# Fitting a nanobody to a strand of an HMA domain

A glutamate sits at the centre of this site, on a strand that offers a binder both side chains and backbone to hold. The target is an HMA domain-containing protein from Bacteroidota, and the binder is a nanobody. All structures and binding changes described here are computed, and none has been checked by measurement.

Target sequence: MMLLKFKTNIKCTGCIATITPELNGLKEVKHWEVDLASTDKVLTVEGENIQSSQVKDALKSVGYQAEEI

Starting nanobody: QVQLVETGGGLVQAGGSLRLSCAASGRTDSIYAYAWFRQAPGTEREFVALIMRLGTTKYADSVKGRFVISRDNDKNMAYLQMNSLKSEDTAIYYCGAGDLGVILPPVEESEFDYWGQGTQVTVSS

Backbone model:
């Protein structure tokens, strides 16, 4: 089980509704959580054999950016 | 159904320390976040700290650097270590739990579905 962290441009609860099916659709992802109170809008993802490119591509497909930190 | 029970409250002198515990029982696998709120007489319940499943935390500005929230998922416990206590910290402290994996600005009481009965913390000067 590994943790990845990303700074993102996710801004609001409506944004969460949009990204939820994309993140839940990644089989490698077990849990994820978002800190919208932080400046960097940090996404934390827990999973097995998960690559940062999978998360980045999933967010990009619905119009959001992520950079691993 | 989730039940929460706070323990560890009491009387402590200013500058002292106290550790609150929150024991969760029932359907604890649905708990994504634990939070502590507090309420002093004549005030509204205010946010103190939260911790999410993957370890993300947030603190109210008034307690940053003095309080530390933690959790033990195997024991279904959350903790609030309170250091450098001030008379302004006197309040009833409530443990809350919710299933939401998002920290919103601001953190609102309504984001948590389950609450304990509260434990009194009194800081004497």
């Amino acid at each position: 089980m590994m943790l990845l962290k990303f700074k993102t441009n996710i801004k609001c609860t409506g944004c969460i509704a949009t990204i939820t099916p994309e993140l839940n659709g990644l089989k490698e992802v077990k849990h994820w959580e978002v800190d919208l109170a932080s400046t960097d809008k940090v996404l934390t993802v827990e999973g097995e054999n998960i690559q940062s490119s999978q998360v980045k591509d999933a967010l990009k497909s619905v119009g959001y950016q992520a950079e691993e930190i | 159904q989730v039940q929460l029970v706070e323990t560890g409250g009491g009387l402590v002198q200013a500058g002292g320390s106290l550790r609150l515990s929150c024991a969760a029982s029932g359907r604890t696998d649905s708990i994504y976040a634990y939070a502590w709120f507090r309420q002093a007489p004549g005030t509204e319940r205010e946010f103190v700290a939260l911790i999410m499943r993957l370890g993300t935390t947030k603190y109210a500005d008034s307690v940053k650097g003095r309080f530390v929230i933690s959790r033990d998922n195997d024991k279904n416990m959350a903790y609030l270590q309170m250091n450098s206590l001030k008379s302004e910290d006197t309040a009833i402290y409530y443990c809350g739990a919710g299933d939401l994996g998002v920290i919103l600005p601001p953190v609102e009481e309504s984001e948590f579905d389950y609450w304990g009965q509260g434990t009194q913390v009194t800081v004497s000067s």

Numbering runs sequentially along each chain, with no antibody scheme. Initially, the nanobody's CDR1 and CDR2 loops gather around that glutamate, target E33, while CDR3 pairs with the backbone of target V34, L36 and A37. Every edit is to the binder, and each mutant is built from and compared with the best design so far.

## The loops along the target strand

What does M52F/P105L do to the starting design?

Result: Predicted binding is much weaker. M52 in CDR2 rests against target E33, and P105 in CDR3 against target L36 and A37, but the mutant cannot be placed reliably. A rigid phenyl ring may fit worse than flexible methionine, or losing proline may loosen CDR3.

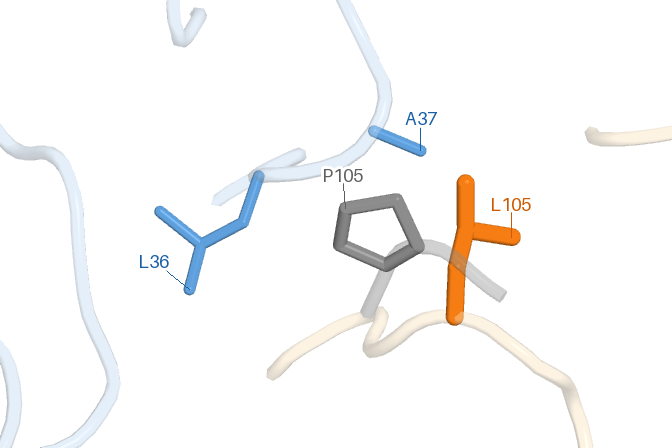
P105L beside target L36 and A37, with the old side chain gray, the new one orange and target residues blue. Only one of the repeated predictions is pictured each time, with dashes for its possible hydrogen bonds; the text counts only contacts that most of the models share.

How does Y32H/L54K fare?

Result: It is expected to be a far weaker binder. Y32 in CDR1 hydrogen-bonds to the backbone of target W32, while L54 in CDR2 nestles among target L3, H31 to E33, and T44 to E46. No dependable pose emerges afterward. Enclosing lysine's charge in that patch could be costly, though the edits are not separated here.

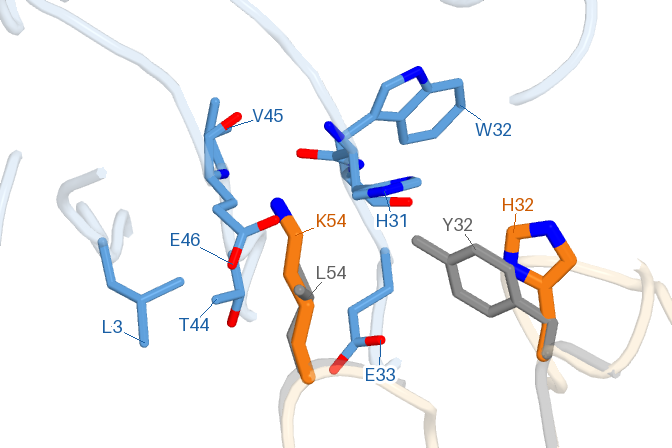
Y32H/L54K laid onto the earlier pose, near target L3, H31 to E33, and T44 to E46.

What follows from L54N/I103W?

Result: Predicted affinity decreases sharply. Asparagine puts a polar amide where leucine packed. Tryptophan enlarges a CDR3 residue that lies against target D35 and bonds through its backbone to target V34, L36 and A37. Either edit might explain why no convincing complex forms.

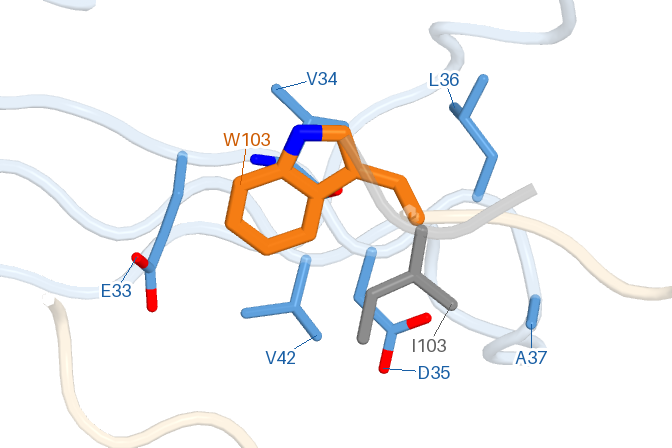
I103W laid onto the earlier pose, beside target E33 to A37.

Does Y32Q/R53H change predicted binding?

Result: The pair is predicted to be tolerated, with about the same affinity, and is not kept. Q32 loses tyrosine's bond to target W32 and only grazes the strand. In CDR2, H53 gives up arginine's hydrogen bond to target H31 but keeps the packing there and the backbone bond to target E33. The lost bonds appear dispensable in this combination.

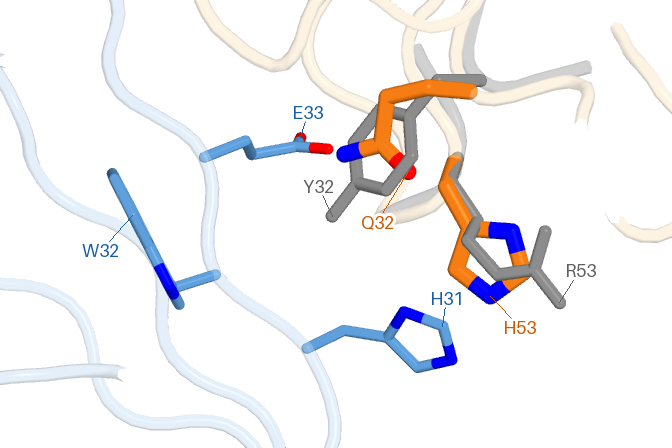
Y32Q/R53H beside target H31, W32 and E33.

What happens with I103W alone?

Result: It is predicted to be severely damaging. Isoleucine's backbone pairing with target V34, L36 and A37 gives way to an uncertain pose. Tryptophan has the same backbone groups, so its bulk probably keeps the chains from approaching closely enough to pair.

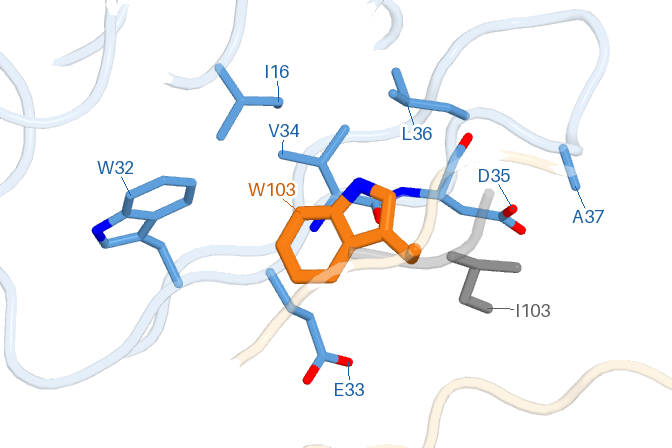
I103W superimposed on the earlier pose, with target I16 and W32 to A37.

## CDR1 and the contact with the target helix

What does Y32H do by itself?

Result: Predicted affinity increases greatly, and this becomes the best design so far. Histidine trades tyrosine's bond to the target W32 backbone for one to target E33, against which it still packs. Binder R53 loses its hydrogen bond to target H31. A compact polar ring may suit the space beside the glutamate, although the contacts alone do not explain so large a gain. The result also points to lysine as the problem in Y32H/L54K.

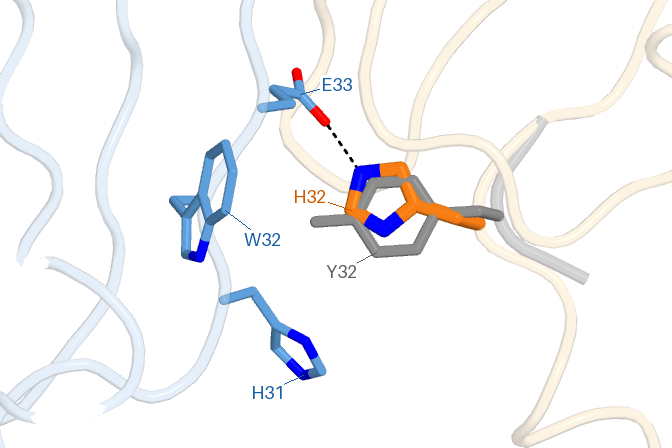
Y32H beside target H31, W32 and E33.

With H32 in place, what is the effect of L104M?

Result: Predicted binding is essentially unchanged, and leucine stays. L104 in CDR3 touches T13 on the target helix, whereas methionine leans on target L36. One packing contact seems to substitute for the other.

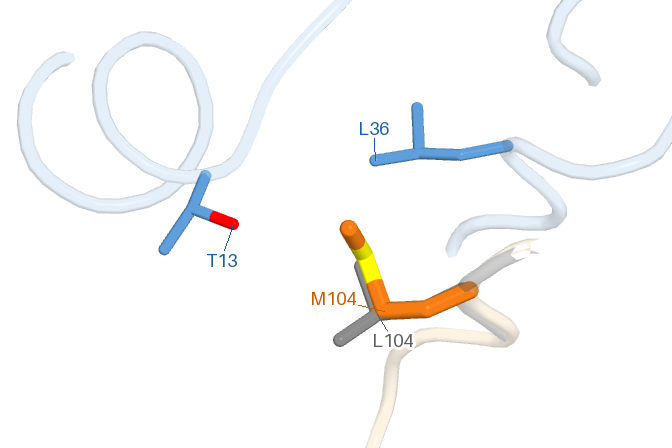
L104M with target T13 and L36.

How does H32Y/T57N compare?

Result: It is expected to be a weaker binder. Tyrosine hydrogen-bonds to both target W32 and E33, and binder R53 regains its bond to target H31. In CDR2, N57 loses threonine's faint contact with target D35. Extra hydrogen bonds thus need not raise predicted affinity. Reversing Y32H is the likely cause, though T57N may contribute.

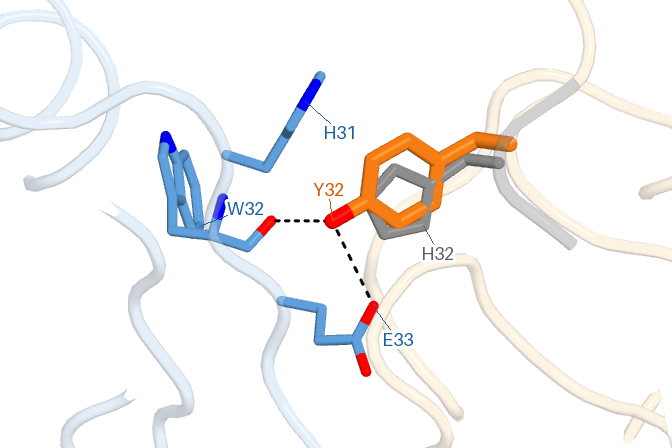
H32Y beside target H31, W32 and E33.

What comes of R53N/L104Y?

Result: Predicted binding is far weaker. N53 keeps the backbone bond to target E33 but no longer lies against target H31, and binder H32 loses its packing on E33. Y104 retains target T13 and adds L36. Thinner packing along the strand may be responsible, but a poor fit for tyrosine cannot be excluded.

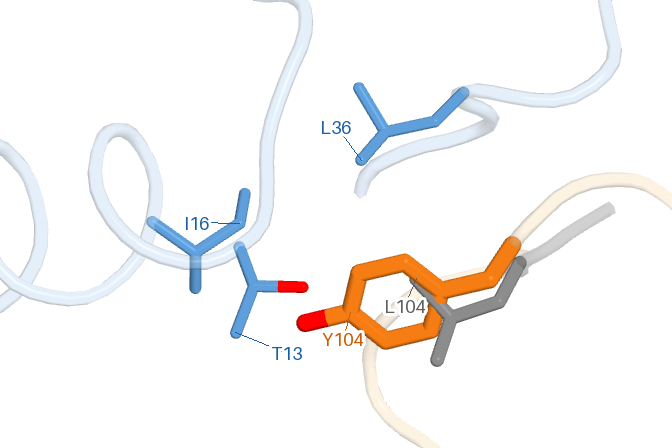
L104Y with target T13, I16 and L36.

## The CDR2 turn

How does the interface respond to L54T/G55H?

Result: The pair is predicted to be highly damaging. Beforehand, L54 spans the patch around target L3, W32 and V45, and G55 just brushes target E33. Afterward, the binder has no reliable placement. Threonine may be too short for the patch, or the turn may need glycine's flexibility.

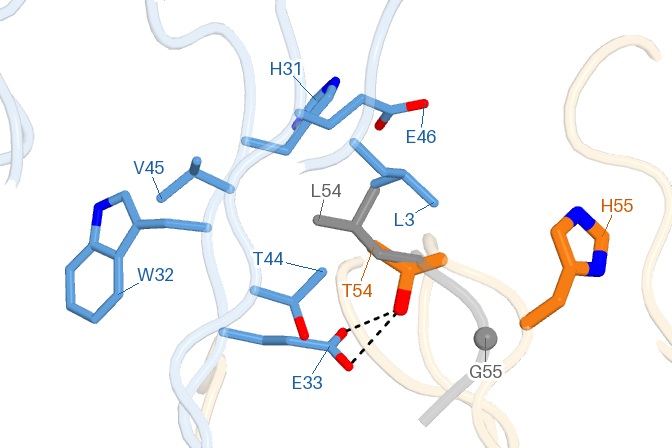
L54T/G55H with target L3, H31 to E33, and T44 to E46.

What about R53L/L54Y?

Result: Predicted affinity decreases steeply. Both original residues make backbone bonds to target E33 and lie against target H31, but the mutant's pose is too uncertain to read. Tyrosine may be too long for leucine's place, while the effect of R53L remains unresolved.

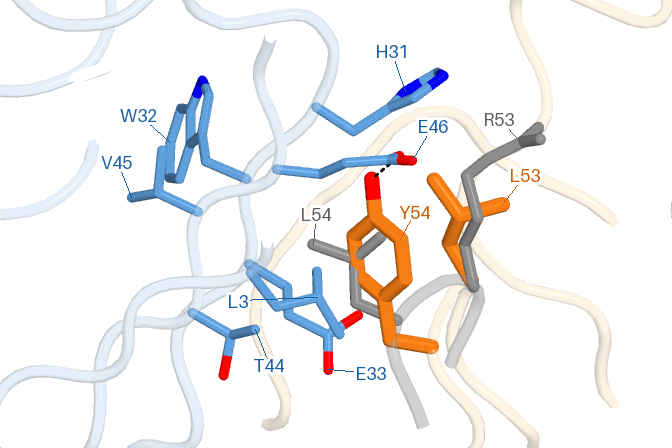
R53L/L54Y with target L3, H31 to E33, and T44 to E46.

Where does L54F/K58S lead?

Result: This mutant is expected to be a much weaker binder. Phenylalanine keeps position 54 hydrophobic but changes its shape, and serine shortens a CDR2 side chain that rested on target A37. With no trustworthy pose, the contacts cannot say which matters.

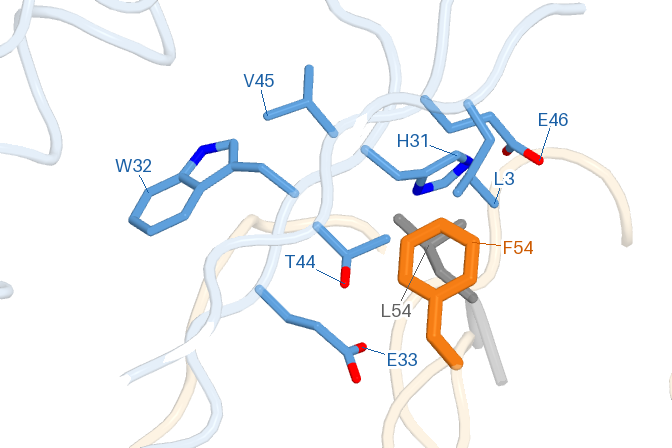
L54F among target L3, H31 to E33, and T44 to E46.

## Backbone bonds from target E33 to A37

What is the effect of I103V/P106E?

Result: The pair is predicted to be advantageous, and both edits are carried forward. Valine, beta-branched like isoleucine and well suited to an extended chain, preserves the backbone bonds to target V34, L36 and A37 and the packing on D35. Neither residue at 106 touches the target consistently, and binder P105 loses contact with target A37. These contacts do not explain the gain or assign it to either edit.

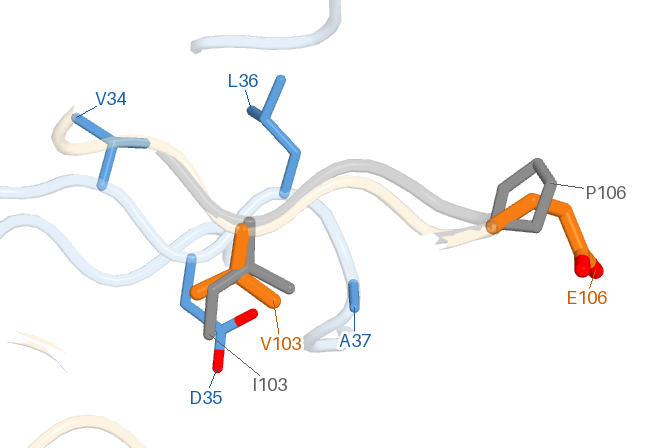
I103V/P106E with target V34, D35, L36 and A37.

How does L54F behave as a single edit?

Result: Predicted binding is much weaker. The ring reaches most of leucine's partners but misses target V45. Binder R53 gains a hydrogen bond to target H31 and a salt bridge to target E46, yet both R53 and binder T56 lose their hydrogen bonds to target E33. The larger ring seems to shift CDR2 off the glutamate, at a cost the new bonds do not repay.

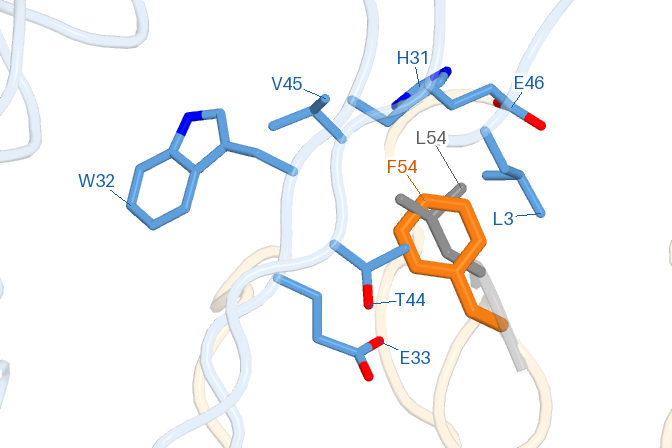
L54F with target L3, H31 to E33, and T44 to E46.

What does R53G/G55R do?

Result: It is predicted to be very damaging. The edits remove the side chain that lay against target H31 and put a long, charged one where glycine skimmed target E33. No clear binding arrangement remains. Opposite charges might attract, but relocating glycine could distort the turn.

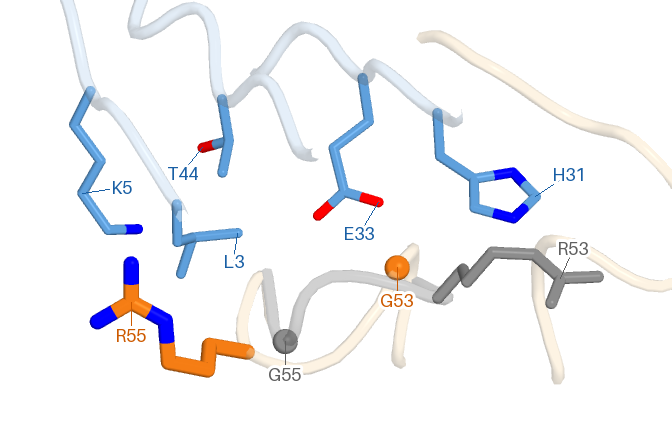
R53G/G55R laid onto the earlier pose, near target L3, K5, H31, E33 and T44.

How does H32M/M52K turn out?

Result: Predicted affinity decreases greatly. M32 loses histidine's hydrogen bond and packing with target E33 and scarcely reaches target H31. K52 packs against E33 as methionine did, without forming a salt bridge. Both the lost histidine contacts and an unpaired charge could contribute.

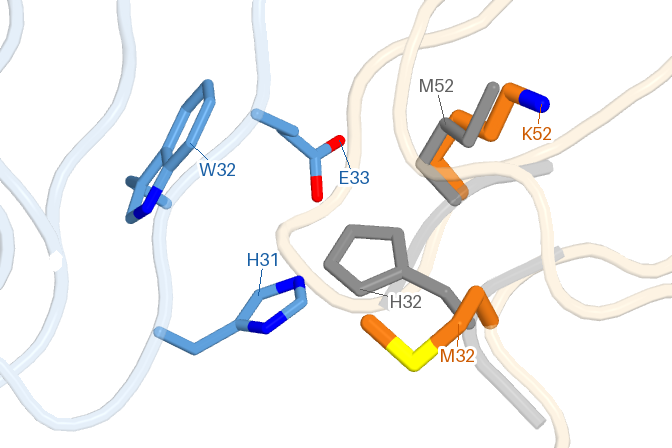
H32M/M52K beside target H31, W32 and E33.

## CDR3 between strand and helix

What happens with M52L/G101I?

Result: Predicted binding is stronger, and both edits join the best design so far. L52 maintains the packing on target E33. In CDR3, I101 keeps glycine's backbone bond to target V34 and adds a side chain against target W32. Binder L104 now meets target T13 and L36, while binder P105 shifts from L36 to A37. Covering the tryptophan is a plausible benefit, though neither edit is tested alone.

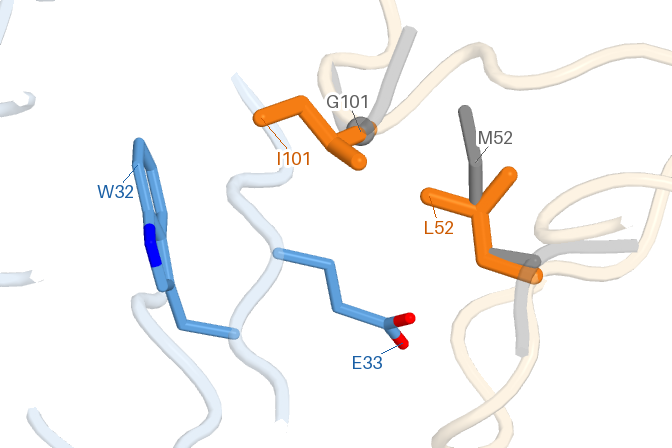
M52L/G101I beside target W32 and E33.

What is expected of R53N/V103W?

Result: It is expected to be a far weaker binder. R53 lay against target H31 and V103 paired with the target backbone, but the mutant finds no credible pose. Tryptophan at 103 was already predicted to be damaging alone, so crowding probably recurs, perhaps compounded by R53N.

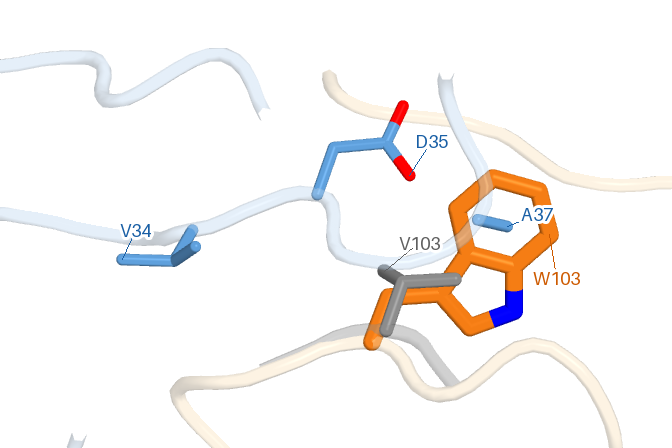
V103W with target V34, D35 and A37.

Does V102I make a difference?

Result: The edit is predicted to be tolerated, with no clear change, and valine stays. Both side chains lie against target I16 and L36, so this hydrophobic spot appears to accept an extra carbon without rewarding it.

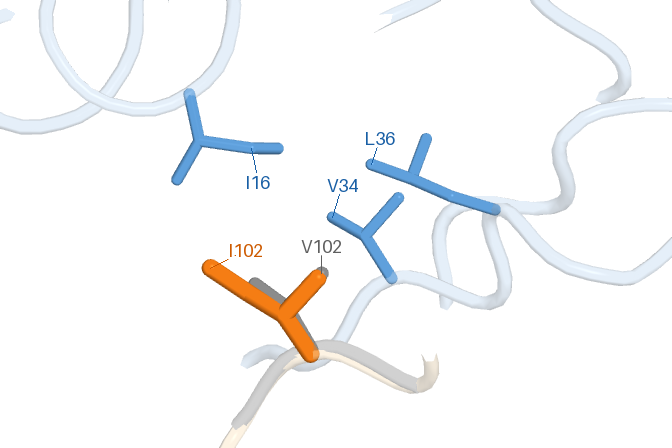
V102I with target I16, V34 and L36.

## The whole interface

The best design overall carries Y32H/M52L/G101I/I103V/P106E. Its interface is modelled with confidence, and it is expected to be a much stronger binder than the starting nanobody.

Final sequence: QVQLVETGGGLVQAGGSLRLSCAASGRTDSIHAYAWFRQAPGTEREFVALILRLGTTKYADSVKGRFVISRDNDKNMAYLQMNSLKSEDTAIYYCGAGDLIVVLPEVEESEFDYWGQGTQVTVSS

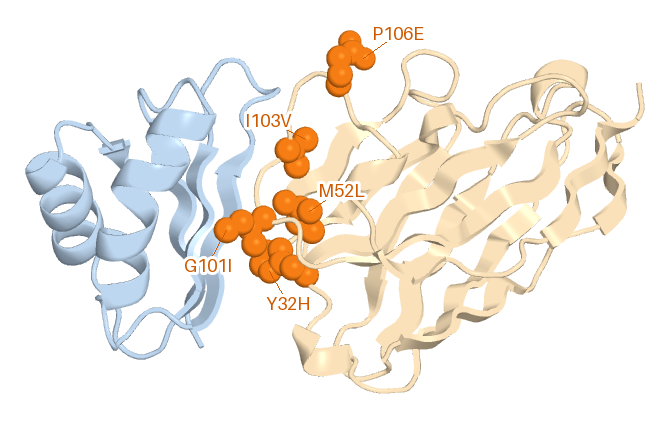
The final complex, with the target pale blue, the binder pale orange and side chains that differ from the start as orange spheres.

The predictions favor a binder that surrounds target E33. Histidine at binder position 32 is the only edit shown to help on its own. In CDR2, the backbone from R53 to T56 and the T56 side chain hydrogen-bond to that glutamate, with a nonaromatic hydrophobic residue alongside at 52. Leucine is preferred at 54, where every mutant with a replacement has much weaker predicted binding. Glycine at 55 and a residue at 53 that reaches target H31, such as arginine or histidine, also look preferable, though only paired edits support this.

In CDR3, the predictions favor backbone pairing with target V34, L36 and A37, supported by modest hydrophobic side chains: valine or isoleucine at 102 and 103, and leucine or methionine at 104. Binder I101 is favored together with L52, and E106 together with V103.

They argue against tryptophan at 103, aromatic or polar replacements at 54, and new polar contacts gained at the expense of CDR2's hold on target E33.